# Fitting a minibinder to a surface of mixed chemistry

Hydrophobic side chains reward a close fit, while charged ones need a suitable partner to repay the cost of leaving water. A largely helical site on an SXP/RAL-2 family protein from Caenorhabditis, the Ani s 5-like cation-binding domain-containing protein, poses both problems at once: acids and bases sit among its valines, leucines and alanines.

We follow a 68-residue minibinder, comparing each substitution with the working design, the best version so far. All structures and binding outcomes here are computed predictions, with nothing measured.

Target: MKFLFLLATLLAIRVLADKPKLSEEKVDADLLALGLKQKTLDQINEYWHNYHKEMAAAELVEKVLQKKGIVEAMSERQHDLNTEFFSKLPEDQEEIYSKYVNEHLAAF

Starting binder: MNIEDLTKEEFIELAKNAKRALKKLAEAQGRDPNLSFPELLRLIAEGSDPAAVEKIIELWDKWGKELQ

In silico complex, binder last:
Amino acid sequence: MKFLFLLATLLAIRVLADKPKLSEEKVDADLLALGLKQKTLDQINEYWHNYHKEMAAAELVEKVLQKKGIVEAMSERQHDLNTEFFSKLPEDQEEIYSKYVNEHLAAF
Amino acid sequence: MNIEDLTKEEFIELAKNAKRALKKLAEAQGRDPNLSFPELLRLIAEGSDPAAVEKIIELWDKWGKELQ
Repeated sequence: MKFLFLLATLLAIRVLADKPKLSEEKVDADLLALGLKQKTLDQINEYWHNYHKEMAAAELVEKVLQKKGIVEAMSERQHDLNTEFFSKLPEDQEEIYSKYVNEHLAAF
Repeated sequence: MNIEDLTKEEFIELAKNAKRALKKLAEAQGRDPNLSFPELLRLIAEGSDPAAVEKIIELWDKWGKELQ
């Protein structure tokens, strides 16, 4: 669904932030309390941790090689990969996760 | 950033994450993502300063055999 694509983009932005508003422990505990399975939580956290490390490495490679466009190309590919990853999660688990993120990105 | 100042552990961590990123780029470009790290680097770095590429590959030859 198109909401899944937007969610994946927003989550990528959140993972790149230096100082997130919520701790990972708080987010993990809240998601489990809402019914997210531990296995699904582990998959999602591993996905974002790898993405963060990959983007940091891509930034360094771009600087060392003095070749622009590597980070931009990564970001464009990542939209498709995010959609693919979340579409493979059980629908009820994905809904729990996306609702939680939307509620904490909407400051109202 | 000067890659020659990296410790072995710092280079290995960087190369692991860089290889994953380069595999994703190769897939996006319709290229073979299962190439070795030096092959992926040369592919993505086309048009870059050859000396910078070879410095990274030298460190790979020295320390990166463990990464496959």

## 1. Does A28D make a better binder?

A28, on the binder's first helix, rests against the target's R77. The aspartate version is predicted to bind more poorly, and it has no reliable modelled pose. An acid beside an arginine looks attractive, but the target's E76 is next door and may repel it.

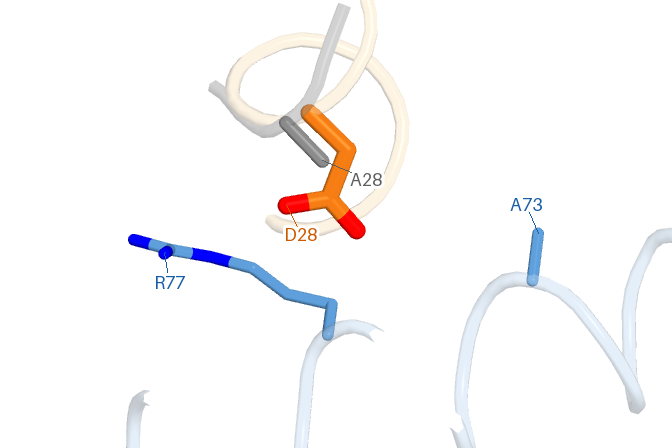
A28D, overlaid on the earlier pose near target A73 and R77, with the old side chain gray, the new one orange and target residues blue. Each close-up shows one of several predicted models, with close polar atoms joined by dashes; the text goes by what most predictions agree on, which may be fewer bonds.

## 2. Does E46D weaken or strengthen the association?

E46, in a binder loop, makes a backbone hydrogen bond to the target's K67. The prediction is that shortening it does neither. Aspartate preserves the bond, as expected for a contact that depends little on the side chain. E46 stays.

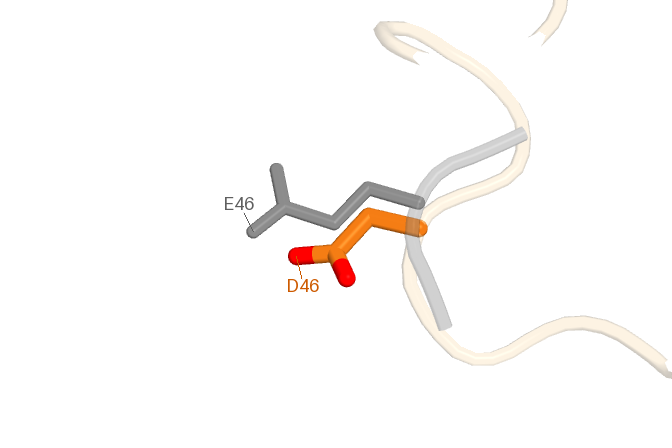
E46D in close-up, with no target residue near enough to be drawn.

## 3. Would N17K make the complex more or less stable?

The binder's N17, on helix 1, lies against the target's K53. With lysine here, the complex is predicted to be less stable. No convincing pose emerges, possibly because the substitution brings positive charges together.

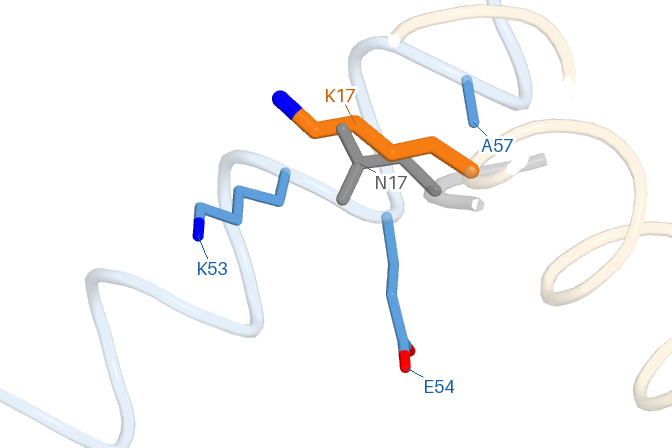
N17K beside target K53, E54 and A57.

## 4. Does binding get worse or better with I3V?

I3, in the binder's opening loop, touches the target's V64. Most likely neither, by the prediction. Valine still reaches V64, so isoleucine's extra carbon seems to add little. The working design keeps I3.

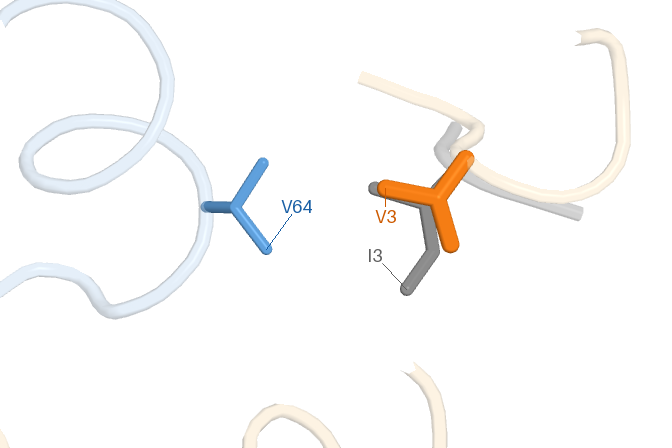
I3V next to target V64.

## 5. Would K24E beat the working design?

K24, on binder helix 1, lies against the target's E54, M74 and L81 and forms a salt bridge with E54. The variant is expected to fall short. Its placement is uncertain, but reversing the charge plausibly turns attraction to a target acid into repulsion.

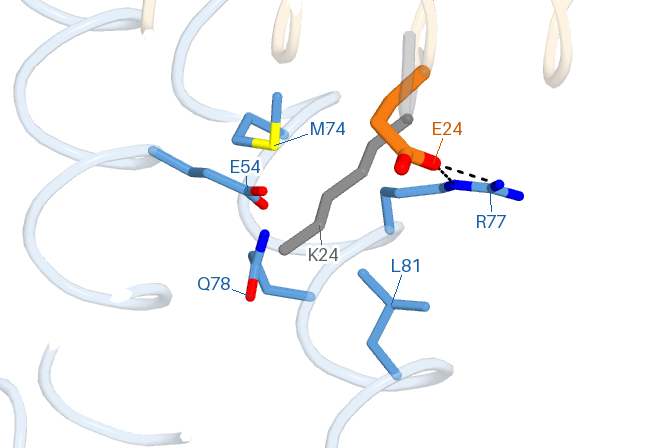
K24E among target E54, M74, R77, Q78 and L81.

## 6. Is the binder worse after S48V?

S48 sits in a binder loop, just grazing the target's L65 and K67. Yes, predicted binding is worse, and the complex cannot be modelled with confidence. Branched, nonpolar valine may suit this loop less well than a small residue able to hydrogen-bond.

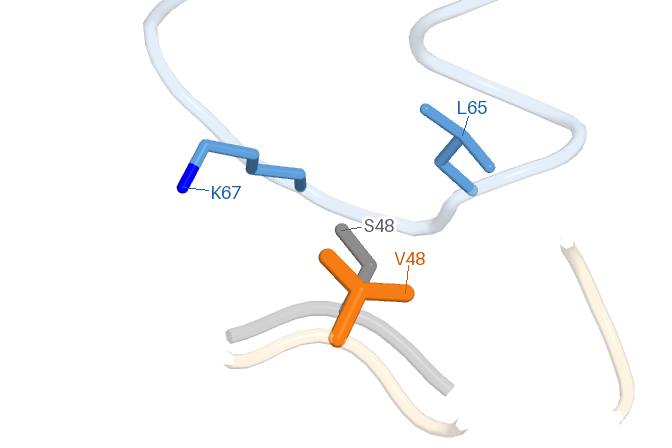
S48V near target L65 and K67.

## 7. Is the K24R version a better binder?

This step returns to the binder's K24, with its salt bridge to target E54 and contacts with M74 and L81. No, arginine is predicted to bind more poorly and yields no dependable pose. Positive charge alone is apparently insufficient; the broad guanidinium group may fit badly where lysine's slender tip is accommodated.

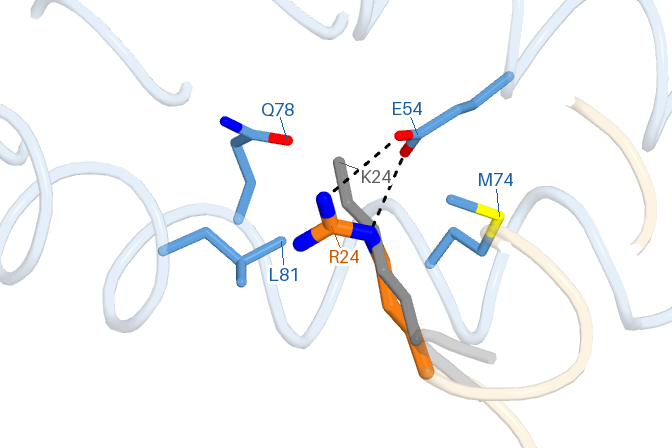
K24R among target E54, M74, Q78 and L81.

## 8. Does I3Y weaken or strengthen the association?

Here the binder's I3, which contacts target V64, becomes an aromatic residue. The computed association weakens, and the binder finds no clear placement. Since valine is tolerated, the likely difficulty is the bulk of tyrosine's ring or its polar hydroxyl.

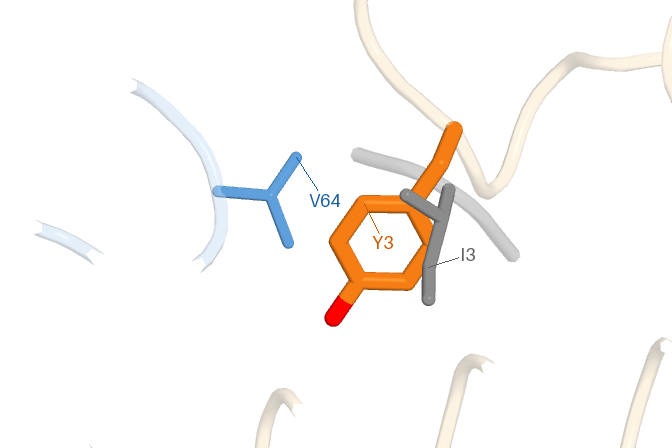
I3Y next to target V64.

## 9. With A18Y, is the complex more or less stable?

A18, on binder helix 1, only brushes the target's A57 and V61. The complex is predicted to be less stable, with no trustworthy pose. Light contact need not mean spare room, and a tyrosine could hold the helices apart.

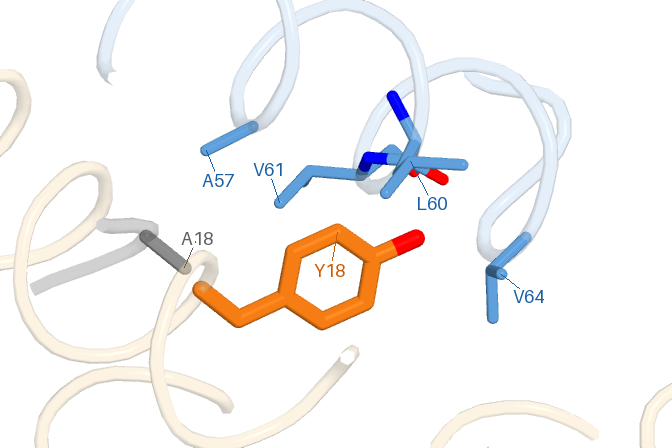
A18Y facing target A57, L60, V61 and V64.

## 10. Does binding get worse or better with A28K?

The binder's A28, still resting on target R77, now becomes lysine. Predicted binding gets far better, and A28K enters the working design. K28 lies against the target's E76 and forms a salt bridge with it, a preference for positive charge that would also explain aspartate's result.

The interface rearranges too, so that bridge may be only part of the gain. Binder E13 meets target K53, N17 moves from K53 to E54, and A18 settles against V61. Binder A21 loses contact with E54, and K24 gives up its salt bridge to that residue.

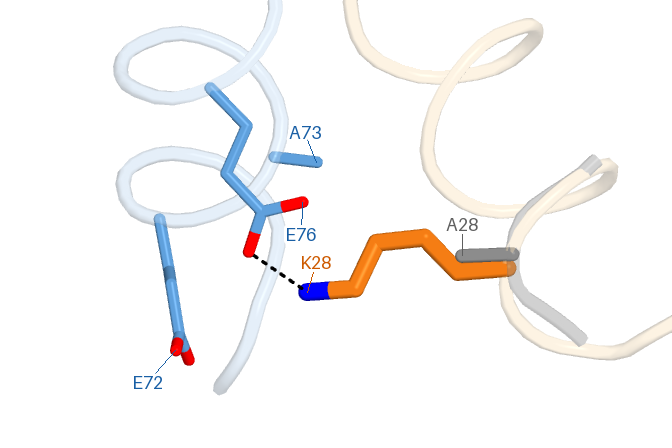
A28K near target E72, A73 and E76, with the old binder overlaid on the new pose.

## 11. Would I44E outdo the working design?

I44, on the binder's second helix, sits against the target's I70. The variant is predicted to fall far short, and no credible pose is found. Glutamate probably sacrifices a hydrophobic contact while placing a charge where water is scarce.

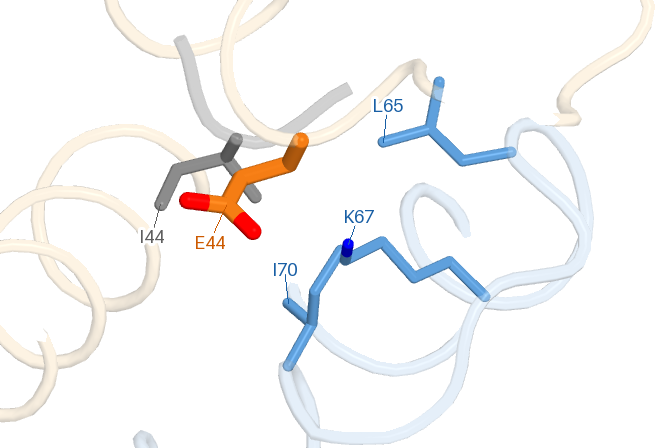
I44E near target L65, K67 and I70.

## 12. Does A52H leave the binder worse off?

A52, on the binder's third helix, makes only glancing contact with target V64. Yes, it is predicted to bind worse. Yet histidine presses against V64 and hydrogen-bonds to its backbone, and binder I3 regains contact with V64 as well. These added contacts do not explain the decline.

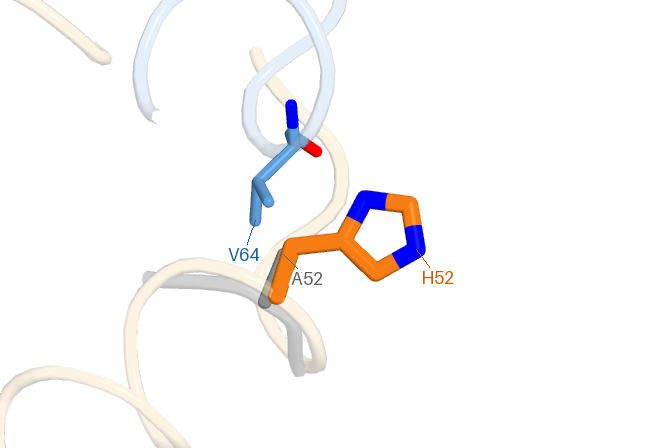
A52H beside target V64.

## 13. Does K24M give a better binder?

In the rearranged interface, the binder's K24 runs along target A73, E76 and R77 and forms a salt bridge with D80. No, methionine is predicted to bind far more poorly, leaving the pose unresolved. It offers a similarly long, flexible chain but cannot pair with an acid. Together with glutamate and arginine, this suggests that both lysine's charge and its shape matter.

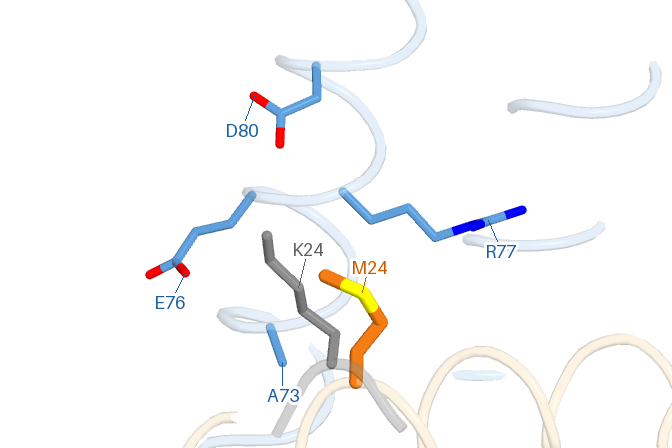
K24M among target A73, E76, R77 and D80.

## 14. Is the association weaker or stronger with E13K?

E13, on binder helix 1, contacts the target's K53 and forms a salt bridge with it. The predicted association is far weaker, with no settled pose. Lysine would replace opposite charges with like ones, echoing N17K near the same target residue.

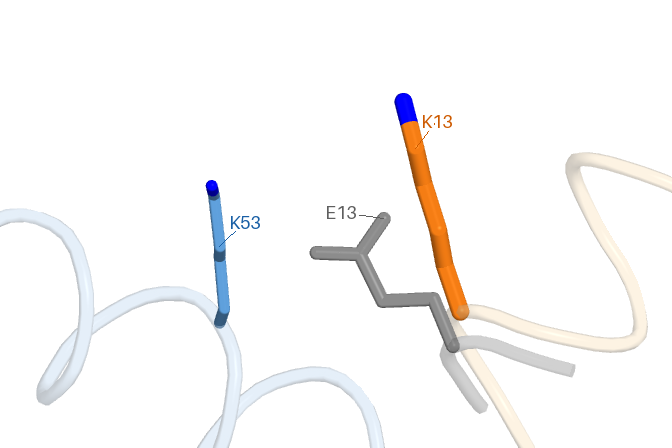
E13K facing target K53.

## 15. Would A21W make the complex more or less stable?

A21, on binder helix 1, is tucked against the target's M74. The complex is computed to be far less stable, and its geometry is uncertain. Tryptophan can pair well with methionine, but here it probably needs more space than the helices allow.

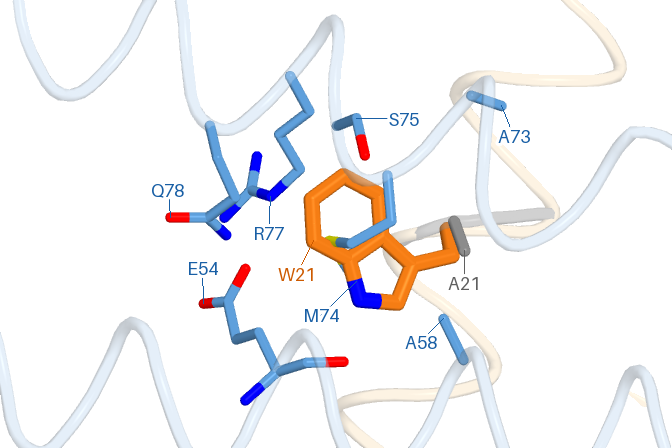
A21W, overlaid on the earlier pose near target E54, M74, R77 and their neighbors.

## 16. Does R20K make binding worse or better?

R20, on binder helix 1, forms a salt bridge with target E54 while touching the like-charged R77. Binding is predicted to get better, so R20K is carried forward. K20 retains the bridge and now also nestles against E54, while binder I56 gains contact with target L65. The positive charge remains close to R77, so the benefit may come from a better fit of the slimmer side chain.

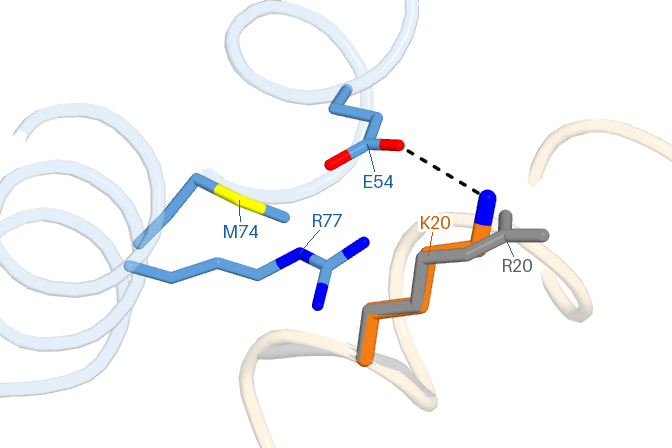
R20K among target E54, M74 and R77.

## What this target wants

The best design overall carries R20K/A28K. It has a confidently modelled interface and is predicted to bind far better than the starting binder.

Final binder: MNIEDLTKEEFIELAKNAKKALKKLAEKQGRDPNLSFPELLRLIAEGSDPAAVEKIIELWDKWGKELQ

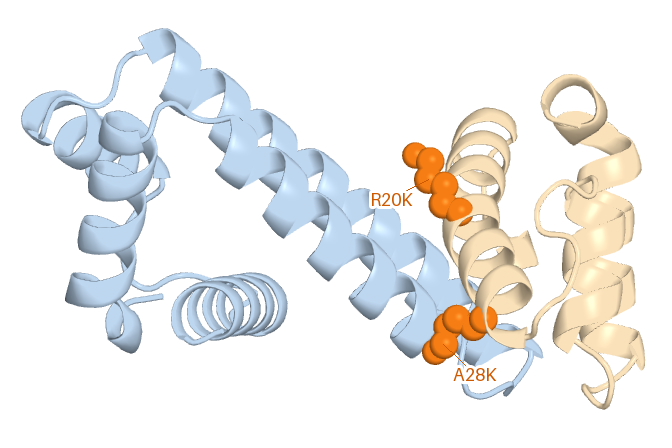
The final complex, with the target pale blue, the binder pale orange and the substituted side chains shown as orange spheres.

The predictions favor matched charges along binder helix 1: glutamate at 13 for target K53, and lysines at 20, 24 and 28 for E54, D80 and E76. Lysine does better than arginine at both 20 and 24.

They also favor keeping the hydrophobic contacts. Binder I44 meets target I70, as do the untested L22 and L25. Also untested, L14 covers target A57, L60 and V61, and I56 covers V64 and L65. Alanines at binder positions 18, 21 and 52 seem to allow a close approach to V61, M74 and V64. In the loop, binder S48 hydrogen-bonds to the backbone of target L65, and either acid serves at position 46.

The changes to avoid, on these predictions, are positive charge facing target K53, acids at binder positions 24, 28 or 44, methionine at 24, valine at 48, and rings at 3, 18, 21 or 52.